Mutations in a minibinder against a DUF600 family protein

The target was a DUF600 family protein from Micromonospora.

Target sequence: MRGAVVPDGRDSDIITRIGQILLSVLPDNAETIIANGETDVDYANASLELRGPDGKAFYFSWDDNPDEAVDEITDLLIDLRQVMIDDGGDPWYGFTMAVQRDGAFEVDFSYEPPAD

Starting binder sequence: DFEIQFQSKDHLIVFRFRDGIYRIYLFDDLGPPVIYYYIRFRERAIKVLLELPSKGDFKIIYVN

Co-folded model of the target and the binder:
Amino acid sequence: MRGAVVPDGRDSDIITRIGQILLSVLPDNAETIIANGETDVDYANASLELRGPDGKAFYFSWDDNPDEAVDEITDLLIDLRQVMIDDGGDPWYGFTMAVQRDGAFEVDFSYEPPAD
Amino acid sequence: DFEIQFQSKDHLIVFRFRDGIYRIYLFDDLGPPVIYYYIRFRERAIKVLLELPSKGDFKIIYVN
Repeated sequence: MRGAVVPDGRDSDIITRIGQILLSVLPDNAETIIANGETDVDYANASLELRGPDGKAFYFSWDDNPDEAVDEITDLLIDLRQVMIDDGGDPWYGFTMAVQRDGAFEVDFSYEPPAD
Repeated sequence: DFEIQFQSKDHLIVFRFRDGIYRIYLFDDLGPPVIYYYIRFRERAIKVLLELPSKGDFKIIYVN
């Protein structure tokens, strides 16, 4: 969305960077890559899921894991959460981003705090 | 800074501290996606490490 509703803050830049990282590691046998993450104060985790053209989930093998890419994603999740809080948003605790081969993407946040 | 790796039959755990950040990676030979952890505080990092699957005997395979 451009014009008056286009976010020009750091949050959209961070989301774009995560999407570019995900595209950079999307293997040829997958149509979609999905990052799932959880966050809290000074805490994040992340994992990746792949979807083939048949829509079935599969995963990187140990030897093919893009470790550096996922490390960067967790760094970016920490930053994104803080930027959104600094801009007046509520803290979120869950993150999902699905990116298709053509660059189309969806981002979802979960605001449900983790159970005690 | 340090890194310790623990291995069992079905799992590899990497536990690393560098630049003020604890990172934990859990690799499971049989299944679910590898989970990558970014943790600032040691107590939380240890809690995560202790709550990971601990079936069978882990042995230390790397220390730096």

Every structure and binding outcome described here was predicted by computation, and none was measured.

1. The first candidate put glutamine in place of the binder's Tyr37 and isoleucine in place of Arg44. By the model, it was far less likely to bind than the starting design. Tyr37, on the fourth strand, had rested against target Tyr43 and Asn45, while Arg44, on the helix, had touched target Tyr43 and formed a salt bridge with Asp40. The mutant could not be placed reliably on the target, and neither mutation could be blamed alone.

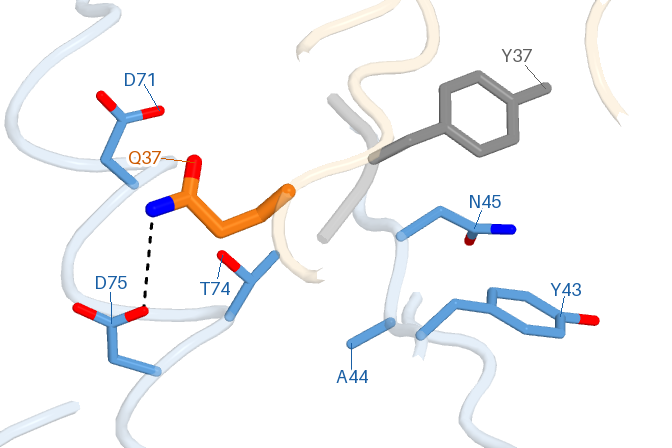
Glutamine in place of Tyr37 near target Tyr43 and Asn45, with the old side chain gray, the new one orange and target residues blue. Throughout, dashed lines are the polar contacts of just the one model drawn; a bond that most other predictions lack is treated as absent in the text.

2. Lysine in place of Arg23, on the binder's third strand, left predicted binding about the same. Arginine had formed salt bridges with Asp71 and Asp75 on the target's helix, and lysine kept both, although it no longer lay against Asp71. Either positive side chain seemed to serve, and the starting design remained the best design so far.

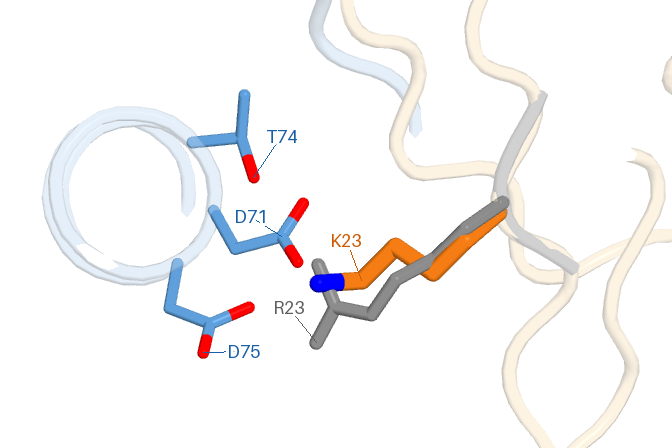
Lysine in place of Arg23, with target Asp71, Thr74 and Asp75.

3. Glycine in place of Pro32, on the binder's fourth strand, was computed to be favorable and was carried forward. Proline had made no consistent contact, and glycine only grazed target Tyr59, so direct contacts did not explain the gain. Neighboring contacts shifted, with binder Pro33 leaving target Ser47. Removing the rigid proline ring may have let the strand settle differently.

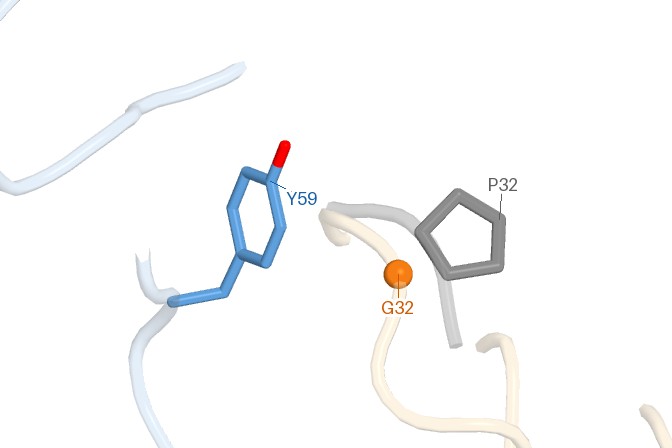
Glycine in place of Pro32, with target Tyr59.

4. With threonine in place of Tyr38, the binder was more likely to bind, by the model, and became the best design so far. Tyrosine had leaned on target Asp42, Asp75 and Ile78. Threonine kept the Ile78 contact and the backbone hydrogen bond to target Ala44, and added a hydrogen bond to Thr74. A short, strand-favoring side chain with a hydroxyl probably suited this spot between the target's strand and helix.

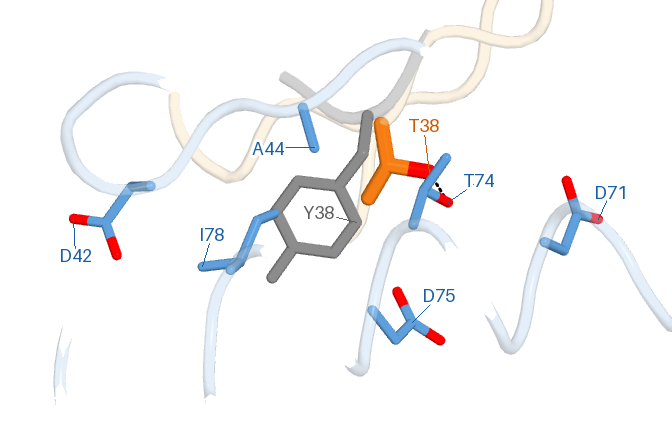
Threonine in place of Tyr38, with target Ala44, Thr74 and Ile78.

5. The next candidate had leucine in place of Asp29, in a binder loop. The mutation was computed to be favorable and joined Gly32 and Thr38 in the best design so far. Both side chains lay against target Trp62, but a hydrocarbon is easier to bury against an indole ring than a charged carboxylate. That plausibly outweighed the contacts lost elsewhere, including a hydrogen bond from binder Tyr36 to target Asp67.

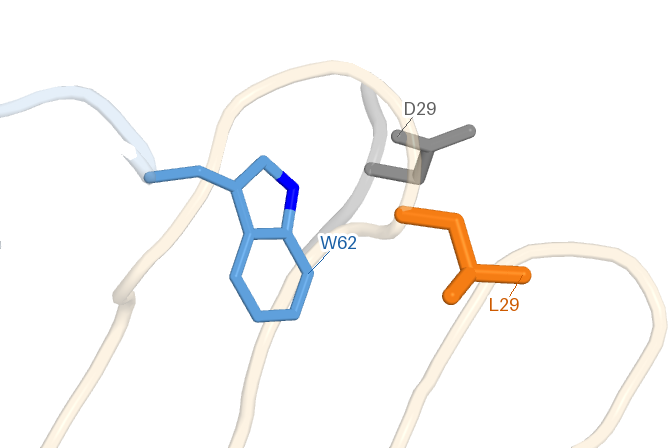
Leucine in place of Asp29, beside target Trp62.

6. Phenylalanine in place of Tyr36, together with lysine in place of Thr38, was computed to be unfavorable and was dropped. Phenylalanine still touched target Val70 but lacked tyrosine's hydrogen bond to Asn65. Lysine left target Ile78 and formed salt bridges with Asp71 and Asp75, while binder Arg23 lost its own bridge to Asp75. The two positive residues may have competed for partners, although the effects of the mutations could not be separated.

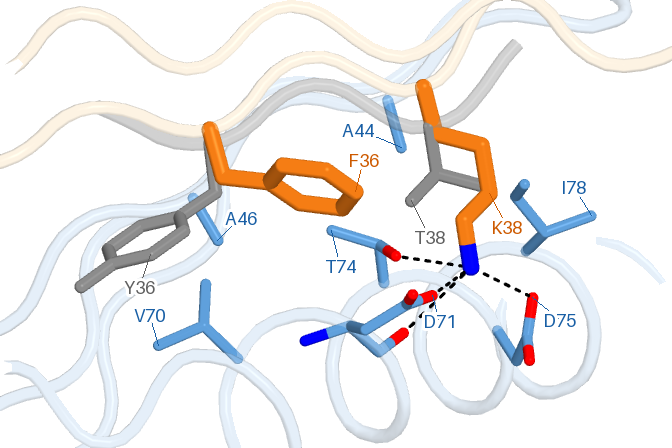
Phenylalanine in place of Tyr36 and lysine in place of Thr38, with target Val70, Asp71, Thr74 and Asp75.

7. Arginine in place of Phe27, on the binder's third strand, was computed to be roughly neutral, and phenylalanine stayed. Arginine preserved the contact with target Trp62 and added a hydrogen bond to its backbone. The new bond may only have repaid the cost of drawing a charged group partly out of water.

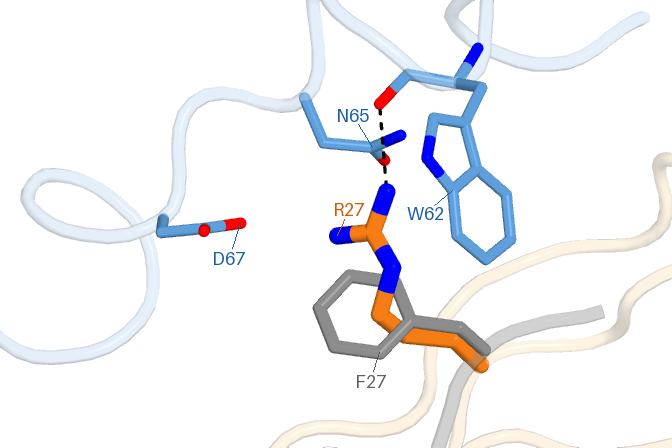
Arginine in place of Phe27, with target Trp62, Asn65 and Asp67.

8. A candidate with glutamate in place of Arg23 was far less likely to bind, by the model, than the best design so far. The salt bridges from this position to target Asp71 and Asp75 disappeared, as did a hydrogen bond to the Asp71 backbone, and a negative charge now sat close to Asp71. Since lysine had been tolerated, the likeliest reading was that this acidic stretch of helix called for a positive partner.

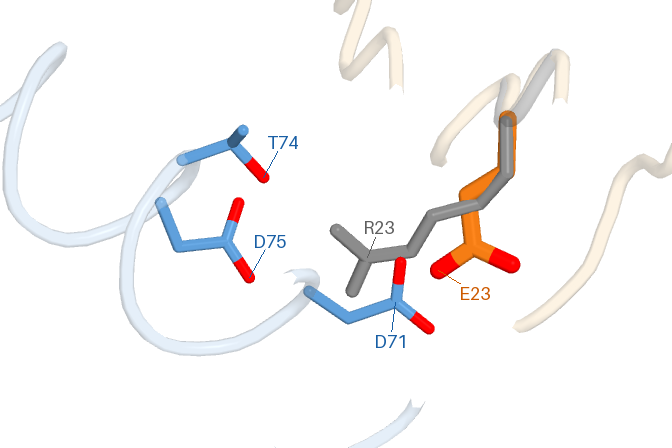
Glutamate in place of Arg23, with target Asp71, Thr74 and Asp75.

9. Phenylalanine in place of Leu12, on the binder's second strand, made little difference to predicted binding and was not kept. Each side chain rested on target Trp62, and no other contact changed. Leucine apparently supplied as much useful nonpolar surface as the larger ring did.

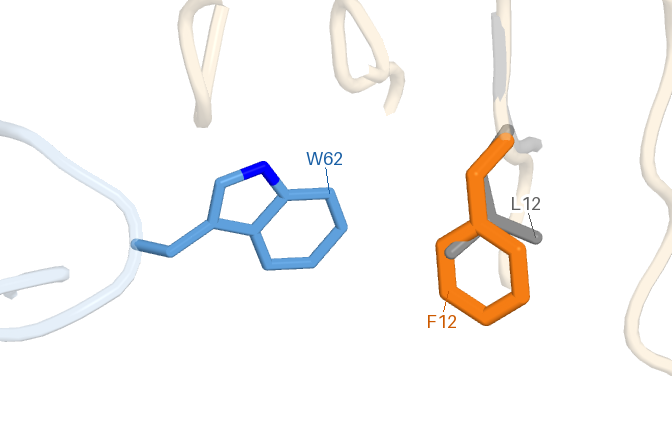
Phenylalanine in place of Leu12, beside target Trp62.

10. Tyrosine in place of Ile39, on the fourth strand, made the binder less likely to bind, by the model, and was set aside. Both residues touched target Tyr43, but binder Arg44 lost its salt bridge to target Asp40, and binder Leu12 parted from target Trp62. The bulkier ring may have shifted the binder in a way that new contacts with target Asn65 and Asp67 did not offset.

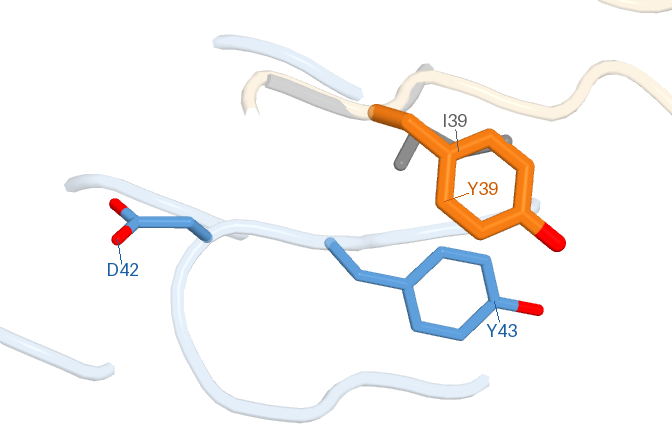
Tyrosine in place of Ile39, with target Asp42 and Tyr43.

11. Next came lysine in place of the binder's Tyr36, which was computed to be unfavorable. Lysine kept the backbone hydrogen bond to target Ala46 and gained salt bridges with Asp67 and Asp71, but gave up the hydrogen bond to Asn65. Binder Arg23 also lost its bond to the backbone of target Asp71. Tyrosine stayed; its ring and hydroxyl together seemed to fit here better than another positive charge.

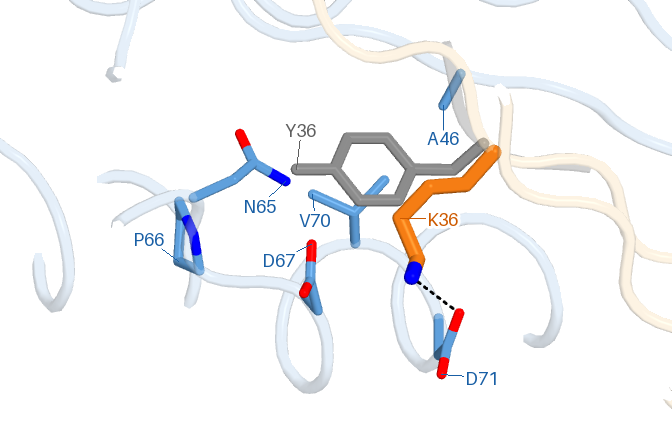
Lysine in place of Tyr36, with target Asn65, Asp67, Val70 and Asp71.

12. With tyrosine in place of Pro33, on the binder's fourth strand, the candidate was less likely to bind, by the model, and was discarded. Proline had no lasting contact in the best design so far, whereas tyrosine lay against target Tyr59. Meanwhile, binder Leu12 lost touch with target Trp62. Fitting the ring may have disturbed nearby packing, but the contacts gave no firm explanation.

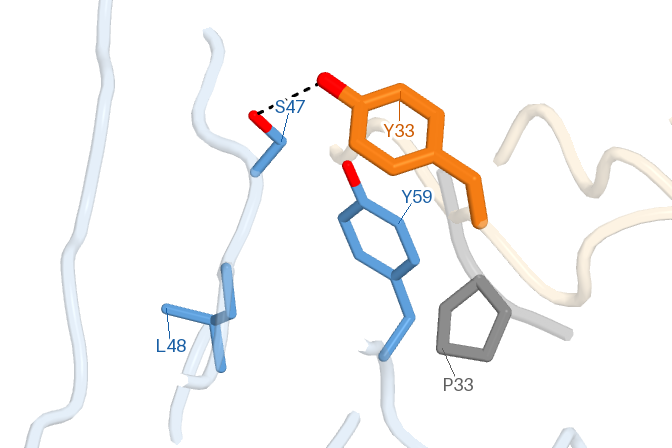
Tyrosine in place of Pro33 near target Ser47, Leu48 and Tyr59, with the old binder laid onto the new pose.

13. Tyrosine in place of Arg44, on the binder's helix, was computed to be about neutral and was not adopted. It maintained the contact with target Tyr43 without the salt bridge to Asp40, so that bridge appeared dispensable. This hinted that the first candidate had suffered from losing Tyr37, though isoleucine at position 44 was never tested alone.

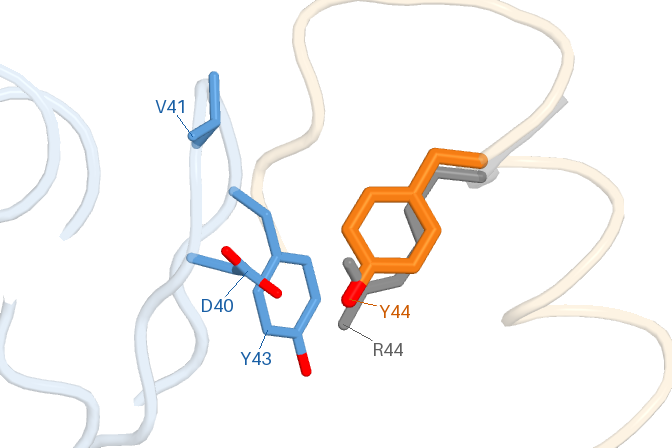
Tyrosine in place of Arg44, with target Asp40, Val41 and Tyr43.

14. Arginine in place of Val34 left the binder about as likely to bind, by the model, and valine was retained. Valine had only brushed target Ser47. Arginine reached the backbones of target Phe60, Ser61 and Asp64 with hydrogen bonds and lay against Trp62. Losses elsewhere may have cancelled these gains, as binder Leu12 left target Trp62 and binder Ile35 left target Asn45.

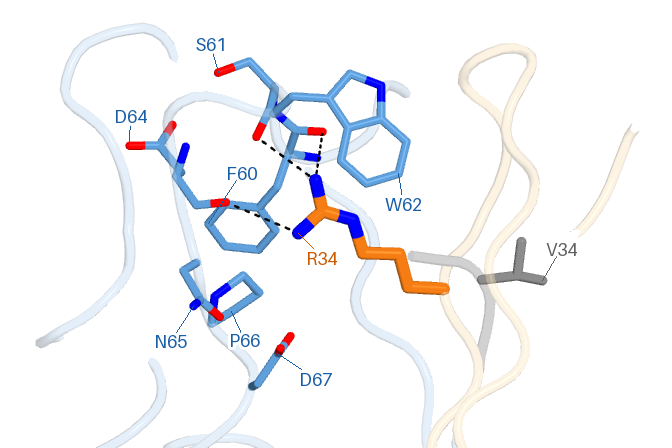
Arginine in place of Val34, with target Phe60, Ser61, Trp62 and Asp64.

15. Another candidate combined phenylalanine in place of Leu12 with tyrosine in place of Phe27. Predicted binding hardly moved, and neither mutation was kept. Both positions still touched target Trp62, and the new tyrosine formed a hydrogen bond with target Asp67. As with arginine at position 27, an extra polar contact brought no evident benefit.

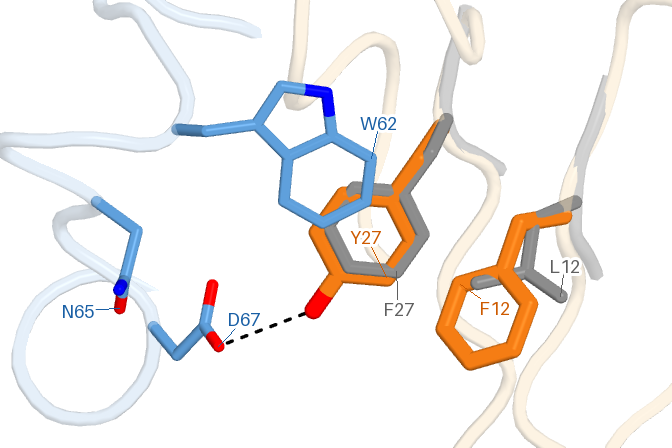
Phenylalanine in place of Leu12 and tyrosine in place of Phe27, with target Trp62, Asn65 and Asp67.

16. Asparagine in place of Val34, paired with leucine in place of Pro53, was computed to be favorable, and both entered the best design so far. Asparagine traded valine's glancing contact for a hydrogen bond to the backbone of target Phe60. Position 53 had no steady contact before or after, but removing a proline may have stabilized the binder's helix. Neither mutation could take the credit alone, especially as arginine at position 34 had also reached Phe60 without a gain.

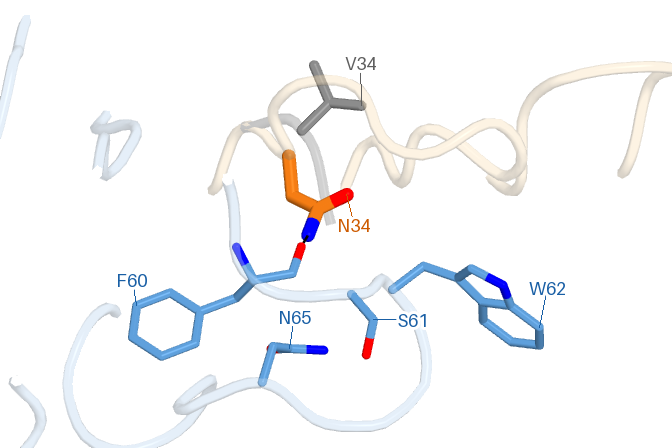
Asparagine in place of Val34, with target Phe60, Ser61, Trp62 and Asn65.

17. Leucine in place of Arg40, in a binder loop, was computed to be essentially neutral, so arginine stayed. Leucine kept the backbone hydrogen bond and packing with target Asp42, but lost the salt bridges to Asp42 and Asp79 and the contact with Ile78. Those side-chain interactions apparently added little.

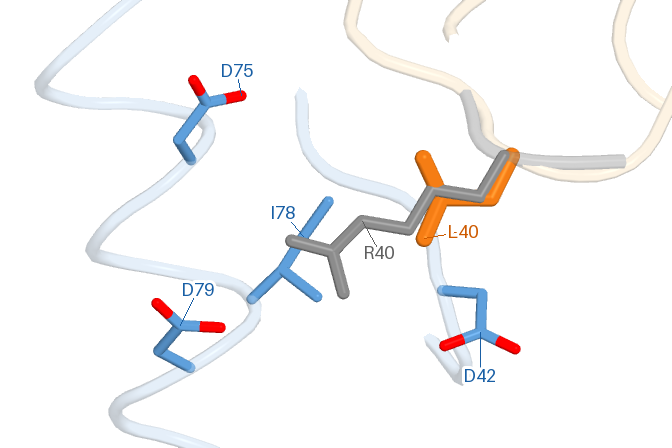
Leucine in place of Arg40, with target Asp42, Ile78 and Asp79.

The best design overall was candidate 16, which carried Leu29, Gly32, Asn34, Thr38 and Leu53. By the model, it was far more likely to bind than the starting design, and its interface was predicted with confidence.

Final binder sequence: DFEIQFQSKDHLIVFRFRDGIYRIYLFDLLGGPNIYYTIRFRERAIKVLLELLSKGDFKIIYVN

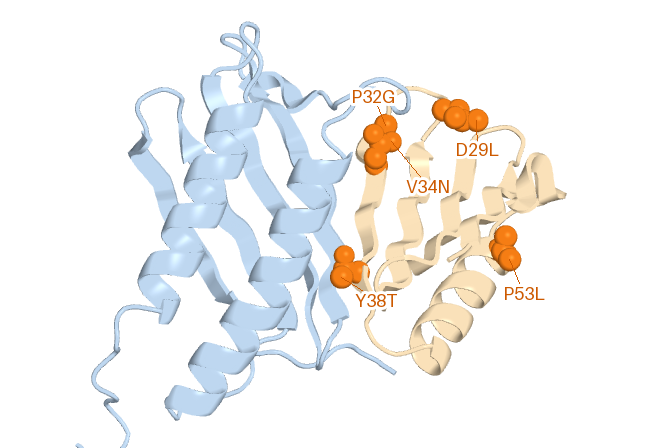
The whole final complex, with the target pale blue, the binder pale orange and the side chains that differ from the start as orange spheres.

Taken together, the predictions favored a binder that paired its backbone with the target's, through hydrogen bonds from binder positions 36, 38 and 40 to target Ala46, Ala44 and Asp42. Along that stretch they preferred tyrosine at 36, a small threonine at 38 and isoleucine over tyrosine at 39, with Tyr37 possibly important as well. They called for a positive side chain at binder position 23, facing target Asp71 and Asp75. Around target Trp62, they favored leucine over aspartate at binder position 29 and accepted several sizable side chains at 12 and 27. Glycine at 32 was also favored, as was the pair Asn34 and Leu53.

The predictions disfavored a negative charge at position 23, the combination of Gln37 and Ile44, and tyrosine at 33 or 39. Although the target surface was acidic, extra salt bridges were no sure route to better predicted binding: both candidates that put lysine on the pairing strand fared worse, and the bridges from binder positions 40 and 44 could each be given up with little change.